# Working through nanobody mutations against a Paenibacillus BC1872 family protein

The target, a BC1872 family protein from an unclassified Paenibacillus (possibly just one domain): MTREQIIDKWETLDPRARDAWVALAVFKWRIMGDQIFPPEGEQLRSSKVQYEDGRFSIILPNYTTDIAAAWTVVDESAKWGGMQIGCYGKPDARYYEVYTYTDTHPYSYPIDITKETAPEAIGLAAIIAKLSTAK

The starting nanobody, 120 residues: DVQLVESGGGLVQPGGSLRLSCAASGDTSLIIRMGWYRQAPGKQRELVATIDIVGRIDYADSVKGRFTISRDNAKNTVYLQMNSLRPEDTAVYYCNAKDFRGGNFGVGYWGQGTLVTVSS

The two are predicted to dock like this:
């Protein structure tokens, strides 16, 4: 996908679909049958919830709405050069800029994403870094 | 809710080609995977091809090299290009979409199906 296609798709998605996209693109989650799963070894430590009937659910983190979850994306970005994150504007009109690089380009290709929340900016920038193609 | 509209089925000779289309409409903001399944008479519904939101594609072994799934990234539409069709490809082809609602339990949506008949 091109950067523009990723941005356009992102704008059509609800927050939970954006979270799933981050999980699939950044953390190597997989879709299996009717469910989405974390990588082997992570399923029982960070995202498991037990229902009253004894079943277990794997909880997709709120990567794009919760700053603690989004920071795990920032930590993961160290594998492709890290992220620079700026907070700007006034207390009641803040915006966030995330600067990073693609990990699939033959040379560094800068990514600069601005959103009204840090988790959104972090999530979108990370998806572009993982999935965009240079053409 | 999501509605799936399939098109492109029909009667074709062995070695022929067809292109199936599936357009998703309605509340599509949570869709994370789309694809095609098929069911021949007296058989279980089987996977043909899927494409997910990160672009991962899976094919059934029986269709690899002959069928190609593609997606319009600006739309919630997937295509199945079927080449070198064989009599054993005769089935009702169903579009499927998976969304993500609450936790890890997604909701699956199915089209009504389009018949593909490969016969001389």
């Amino acid at each position: 996908m091109t950067r523009e296609q990723i941005i356009d798709k992102w704008e059509t998605l609800d927050p939970r679909a954006r979270d799933a996209w981050v999980a699939l693109a950044v953390f190597k989650w997989r879709i299996m049958g009717d469910q989405i799963f974390p990588p082997e070894g992570e399923q029982l430590r960070s995202s498991k919830v037990q229902y009253e009937d004894g079943r277990f659910s794997i909880i997709l983190p709120n990567y794009t709405t919760d700053i603690a979850a989004a920071w795990t994306v920032v930590d993961e970005s160290a594998k492709w050069g890290g992220m620079q994150i700026g907070c700007y504007g006034k207390p009641d009109a803040r915006y966030y800029e995330v600067y990073t690089y693609t990990d699939t380009h033959p040379y560094s290709y800068p990514i600069d994403i601005t959103k009204e929340t840090a988790p959104e900016a972090i999530g979108l920038a990370a998806i572009i870094a993982k999935l965009s193609t240079a053409k | 809710d999501v509605q799936l509209v399939e098109s492109g089925g029909g009667l074709v000779q062995p070695g022929g080609s067809l292109r199936l289309s599936c357009a998703a409409s309605g509340d599509t903001s949570l869709i994370i995977r789309m694809g095609w399944y098929r069911q021949a008479p007296g058989k279980q519904r089987e996977l043909v091809a899927t494409i997910d939101i990160v672009g991962r594609i899976d094919y059934a072994d029986s269709v690899k090299g002959r069928f190609t799934i593609s997606r319009d990234n600006a739309k919630n539409t997937v295509y199945l290009q079927m080449n070198s069709l064989r009599p054993e490809d005769t089935a009702v082809y169903y579009c499927n979409a998976k969304d993500f609602r609450g936790g890890n339990f997604g909701v699956g949506y199915w089209g009504q199906g389009t018949l593909v008949t490969v016969s001389s």

The target site took in helical residues such as R16, A17, A20, W21, L24 and A25, strand residues R30, I31 and I36, and loop residues including L13, D14, D34, I59 and L60. Numbering is sequential along each chain, rather than by an antibody scheme.

All structures and outcomes here were computed, not measured. Each design was built on the best one so far, the baseline, and mutated positions always belong to the binder.

## 1. Position 52

With D to K at position 52, in CDR2, predicted binding deteriorated versus the starting baseline. This reversed a charge, but neither version could be placed reliably on the target, so there were no trustworthy contacts to explain the result.

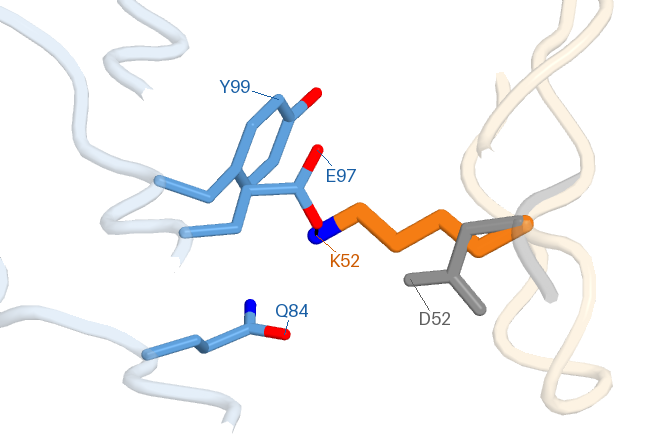
D to K at position 52 near target Q84, E97 and Y99, with the old binder overlaid on the new pose (old side chain gray, new orange, target residues blue). The close-ups each come from a single predicted structure, whose polar contacts are dashed; the text goes by what most predictions agree on, which may be fewer bonds.

## 2. Positions 53, 56 and 100

The variant with I to L at position 53 and R to F at position 56 in CDR2, plus F to R at position 100 in CDR3, was expected to bind less avidly than the baseline. Its placement was also uncertain, and no single mutation could be blamed.

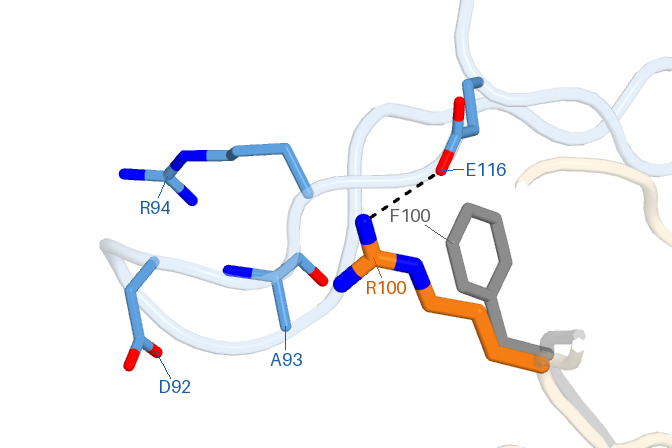
F to R at position 100 near target D92, R94 and E116, with the old binder overlaid on the new pose.

## 3. Positions 104 and 105

The binder carrying N to D at position 104 and F to Y at position 105 showed a loss of predicted affinity. Adding a charge and a hydroxyl to CDR3 still gave no dependable pose, so the starting sequence remained the baseline.

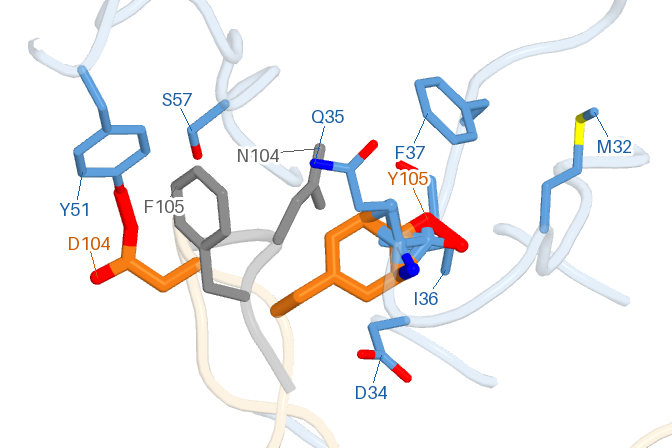
N to D at position 104 and F to Y at position 105, with target D34, Q35, I36 and Y51.

## 4. Positions 103 and 105

With G to D at position 103 and F to L at position 105, modelled binding improved greatly. The binder now had a credible pose: its D103 lay against target V49 and made a backbone hydrogen bond with S57, while its L105 rested on target Y51.

Replacing glycine may have restrained CDR3, and leucine may have fitted more easily than phenylalanine, but their contributions could not be separated. Both were carried forward.

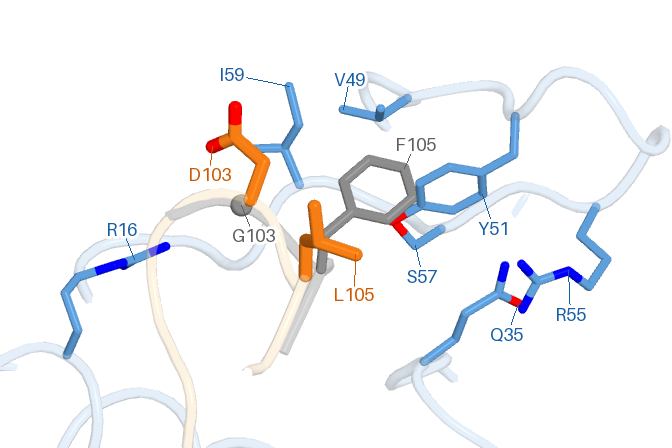
G to D at position 103 and F to L at position 105, with target V49, Y51 and S57.

## 5. Positions 30 and 53

The variant with L to I at position 30, in CDR1, and I to V at position 53 was predicted to bind far less avidly. In the baseline, binder L30 lay against target D14, and binder I53 met target W21 through both packing and a backbone hydrogen bond. After these conservative mutations the pose became unreliable, suggesting that exact shape mattered at one or both positions.

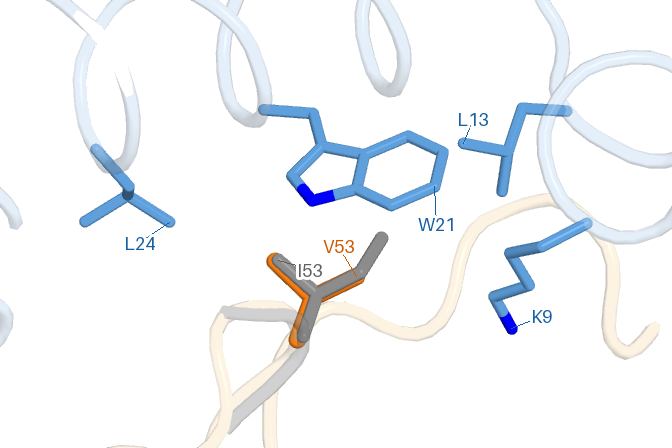
I to V at position 53, with target L13, W21 and L24.

## 6. Positions 33 and 56

The binder carrying R to T at position 33, in CDR1, and R to Q at position 56 lost predicted affinity. Binder T33 still touched target I31 but lacked the arginine's hydrogen bond to the backbone of target G33. Binder Q56 bonded to the backbone of target W29, which R56 had only grazed.

The pose also moved. Binder D103 gained a salt bridge with target R16, but binder S29 lost its backbone bond to target D14 and binder I32 left target I31. Those losses may have outweighed the gains.

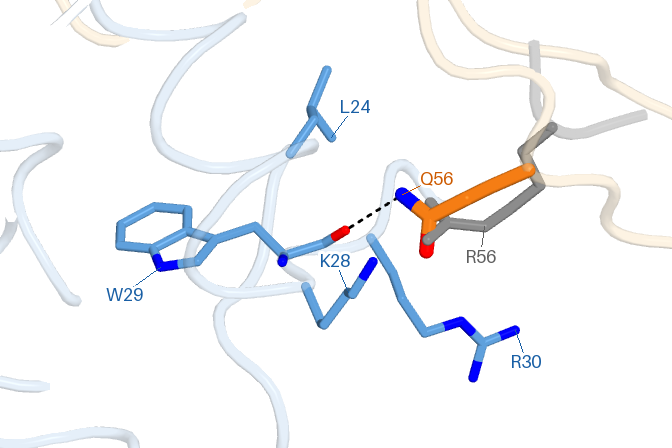
R to Q at position 56, with target L24, W29 and R30.

## 7. Positions 52 and 56

With D to T at position 52 and R to K at position 56, computed binding deteriorated sharply and the pose became uncertain. Binder D52 had only brushed target I31, and R56 had only skimmed target L24, W29 and R30. Such light contacts did not explain so large a drop.

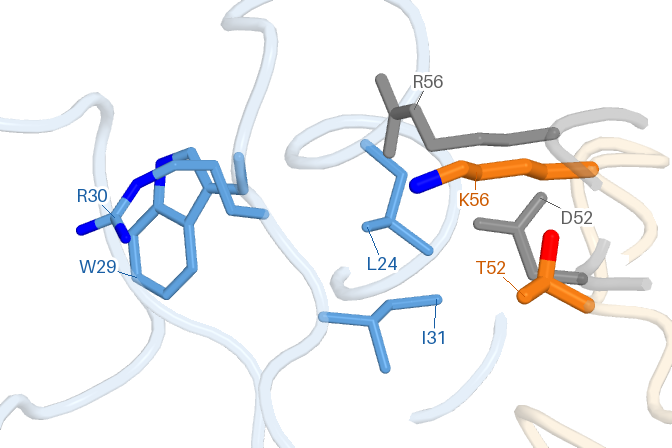
D to T at position 52 and R to K at position 56, with target L24, W29, R30 and I31.

## 8. Position 54

The variant with V to A at position 54, in CDR2, was expected to bind more avidly and became the baseline. Alanine kept the contacts with target L24 and A25 and gave up the one with L131, while binder I32 newly reached target A20. The smaller side chain probably let the binder settle more snugly against this helix.

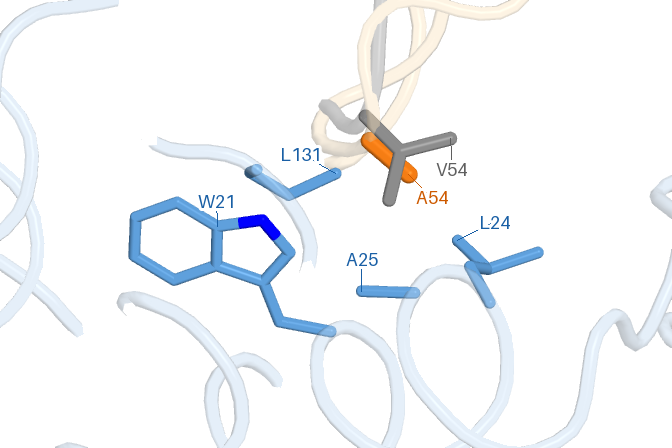
V to A at position 54, with target L24, A25 and L131.

## 9. Positions 32, 52 and 105

The binder carrying I to L at position 32, D to V at position 52 and L to R at position 105 showed a large loss of predicted affinity. No reliable pose remained.

In the baseline, binder I32 nestled among target A17, A20 and I31, while D52 made only glancing contact. Binder L105 lay against target I31 and D34, with a backbone bond to the latter. Reshaping position 32 or charging position 105 could have disrupted this largely nonpolar patch, though neither was tested alone.

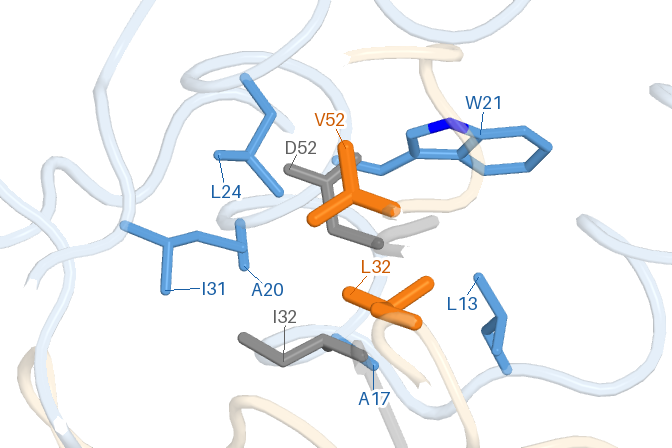
I to L at position 32 and D to V at position 52, with target A17, A20, L24 and I31.

## 10. Position 100

With F to Y at position 100, predicted binding deteriorated. Tyrosine kept the ring's contacts with target R16, I36 and L60 and added a hydrogen bond to the L60 backbone. Binder R33 also gained one to the backbone of target G33. The contacts did not account for the decline, although shedding water from a hydroxyl can cost more than its new bond returns.

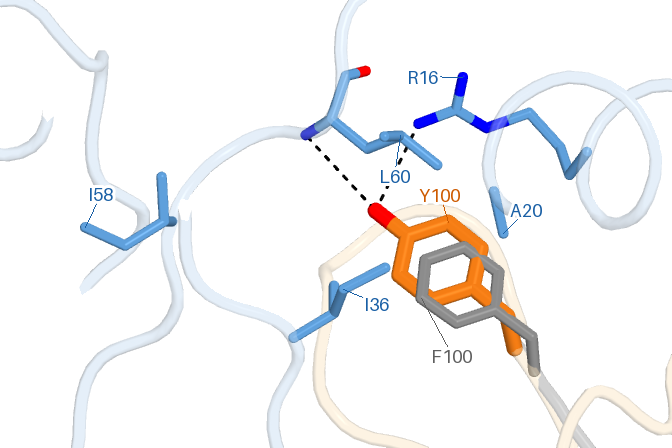
F to Y at position 100, with target R16, I36 and L60.

## 11. Positions 33 and 100

The variant with R to L at position 33 and F to Y at position 100 was predicted to bind more avidly, and both mutations were kept. Binder L33 touched target I31, as arginine had, and Y100 retained target R16, I36 and L60.

Since tyrosine alone had fared worse on the same baseline, the gain pointed to leucine. An uncharged, greasy side chain was plausibly a better partner for the target's isoleucine.

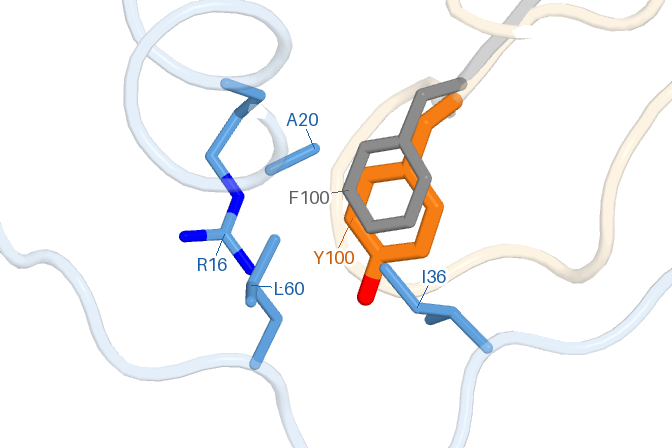
F to Y at position 100, with target R16, A20, I36 and L60.

## 12. Positions 29 and 105

The binder carrying S to G at position 29, in CDR1, and L to Q at position 105 lost modelled affinity. Binder S29 had rested on target L13 and paired backbones with D14, whereas glycine made a backbone bond with target K9. Position 105 moved from target Q35 to D34.

In the shifted pose, binder L30 traded target D14 for L13 and W21, and binder I32 lost target A17 and A20. The original CDR1 seating seemed preferable, though either mutation could have disturbed it.

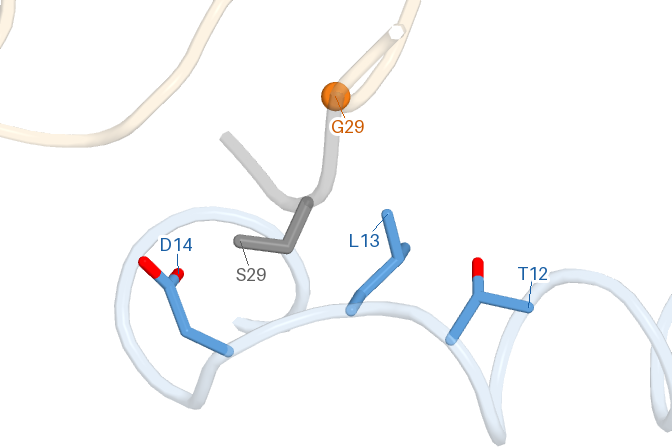
S to G at position 29, with target T12, L13 and D14.

## 13. Positions 31 and 56

With I to V at position 31, in CDR1, and R to V at position 56, predicted binding improved, giving a new baseline. Binder position 31 had no consistent target contact either way. Binder R56 had bonded to the backbone of target W29 but sat near the like-charged R30, and valine packed against R30 instead.

Relief of repulsion was a plausible but unproven cause, since neutral glutamine had not rescued design 6. Binder D103 also gained hydrogen bonds with target Y51 and S57, and L105 gained contact with target I31.

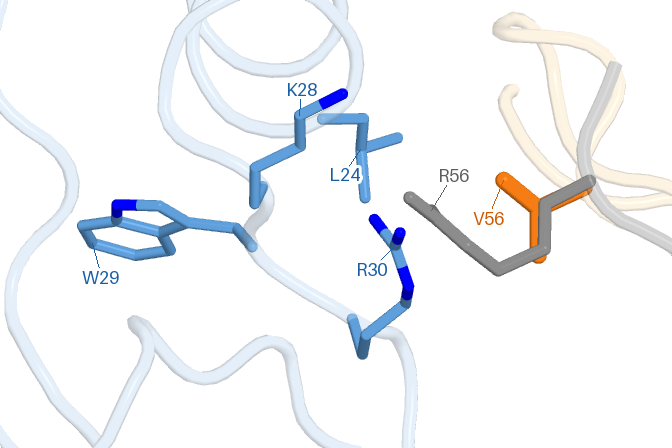
R to V at position 56, with target L24, W29 and R30.

## 14. Position 52

The variant with D to N at position 52 was expected to bind less avidly than the baseline. Both side chains lay against target L24, so the contacts offered no explanation. With size nearly unchanged, the carboxylate may have mattered, perhaps by supporting the shape of CDR2.

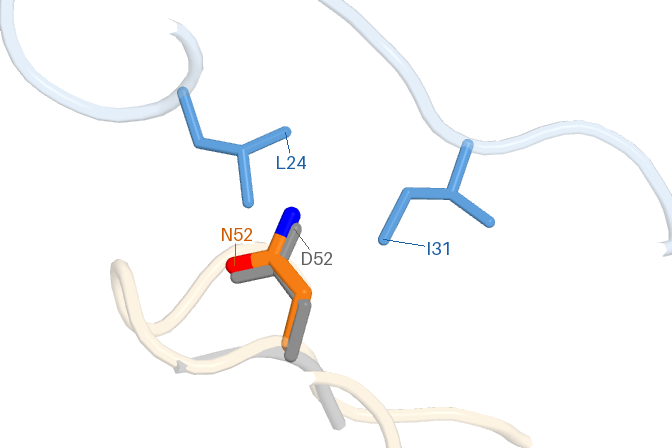
D to N at position 52, with target L24 and I31.

## 15. Positions 100, 106 and 108

The binder carrying Y to I at position 100, G to S at position 106 and G to D at position 108 gained predicted affinity, and all three CDR3 mutations were kept. Binder I100 held on to target R16 and L60 and swapped I36 for A17. Position 106 still made no lasting contact, and binder D108 sat near the like-charged target D34.

Elsewhere, binder K98 formed a salt bridge with target D34. Binder D103 traded its bonds with target Y51 and S57 for a salt bridge with R16, which also gained a backbone bond from binder G102. Better charge pairing may have driven the gain, but no mutation could be credited alone.

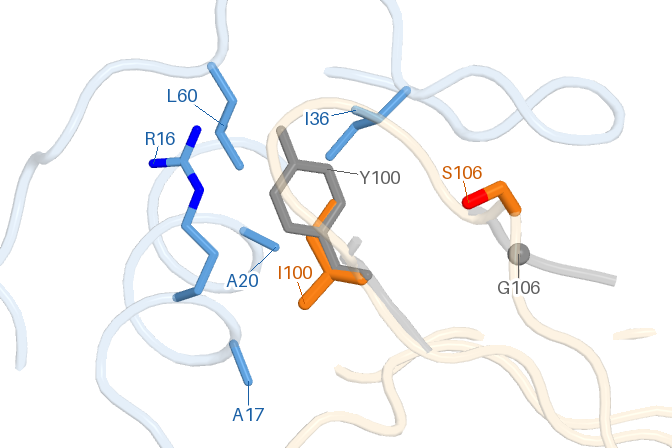
Y to I at position 100 and G to S at position 106, with target R16, A17, I36 and L60.

## 16. Positions 29 and 104

With S to Y at position 29 and N to G at position 104, computed binding deteriorated steeply. Binder Y29 touched target L13 and A17 and made hydrogen bonds with K9 and D14, but serine's backbone-to-backbone pairing with D14 was gone. Binder G104 lost asparagine's faint contact with target D34 and Q35.

As in design 12, the pose shifted, with binder L30 leaving target D14 and binder I32 leaving target A17 and A20. Both a smaller and a larger residue at position 29 had now accompanied this rearrangement, hinting that serine helped hold CDR1 in place.

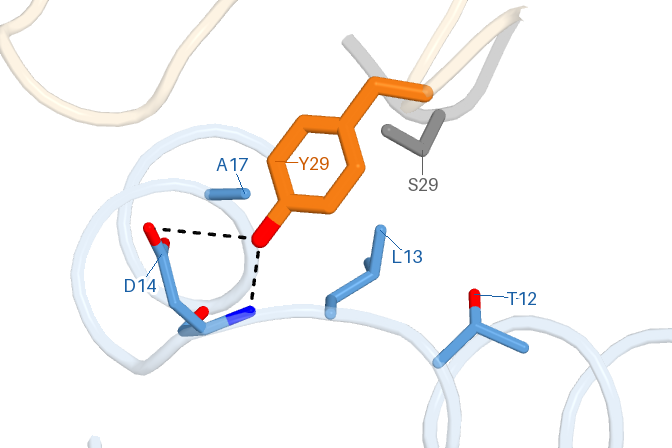
S to Y at position 29 near target L13, D14 and A17, with the old binder overlaid on the new pose.

## 17. Positions 53, 102 and 103

The variant with I to L at position 53, G to F at position 102 and D to Y at position 103 was predicted to bind far less avidly. Binder L53 lost isoleucine's hold on target L13 and W21. The new aromatics, F102 and Y103, touched target D34 and I36 respectively, but both links to target R16 vanished, as did the contacts of position 103 with target I59 and L60.

The pose moved too, separating binder I32 from target A20, I100 from L60, and framework N73 from M1. Disturbing CDR2 and CDR3 anchors together probably explained the size of the loss.

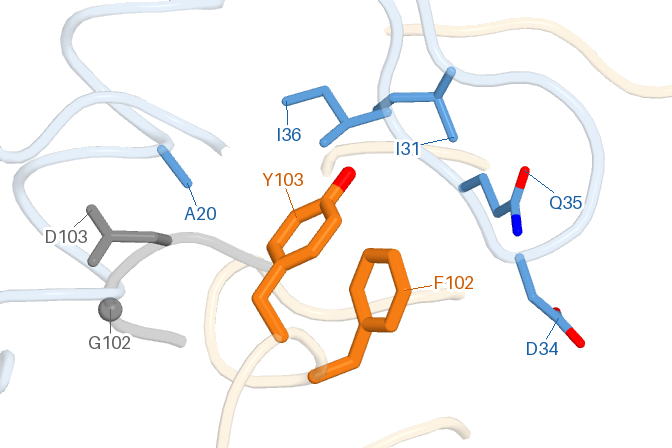
G to F at position 102 and D to Y at position 103 near target D34 and I36, with the old binder overlaid on the new pose.

## What this target wants from a binder

Design 15 was the best overall, with a confidently modelled interface and far better predicted binding than the start: DVQLVESGGGLVQPGGSLRLSCAASGDTSLVILMGWYRQAPGKQRELVATIDIAGVIDYADSVKGRFTISRDNAKNTVYLQMNSLRPEDTAVYYCNAKDIRGDNLSVDYWGQGTLVTVSS

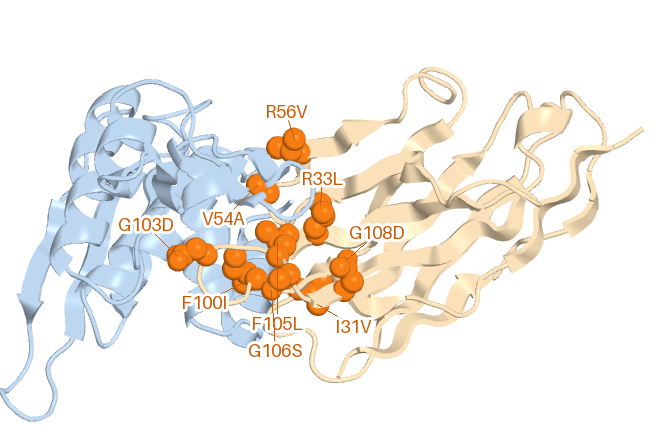
The final complex, with the target pale blue, the binder pale orange and side chains that differ from the start as orange spheres.

The predictions favored compact aliphatic side chains on the target's nonpolar surface: binder I32 against A17, A20 and I31, L33 against I31, I53 against L13 and W21, and a small A54 against L24 and A25. Binder V56 lay on target R30, and D52 was preferred to asparagine beside target L24. In CDR1, S29 and L30 held target L13 and D14.

In CDR3, the models favored nonpolar I100 by target R16, A17 and L60, and L105 by target I31, D34 and I36. Around these sat complementary charges, with binder D103 and neighboring G102 engaging target R16, and binder K98 pairing with target D34.

The predictions argued against mutations that unseated CDR1, aromatics in place of G102 and D103, and assuming that swaps among I, L and V were harmless. Extra hydrogen bonds did not reliably help. The clearest single-position support was for A54, L33 and D52, while the other preferences rested on grouped mutations and modelled contacts.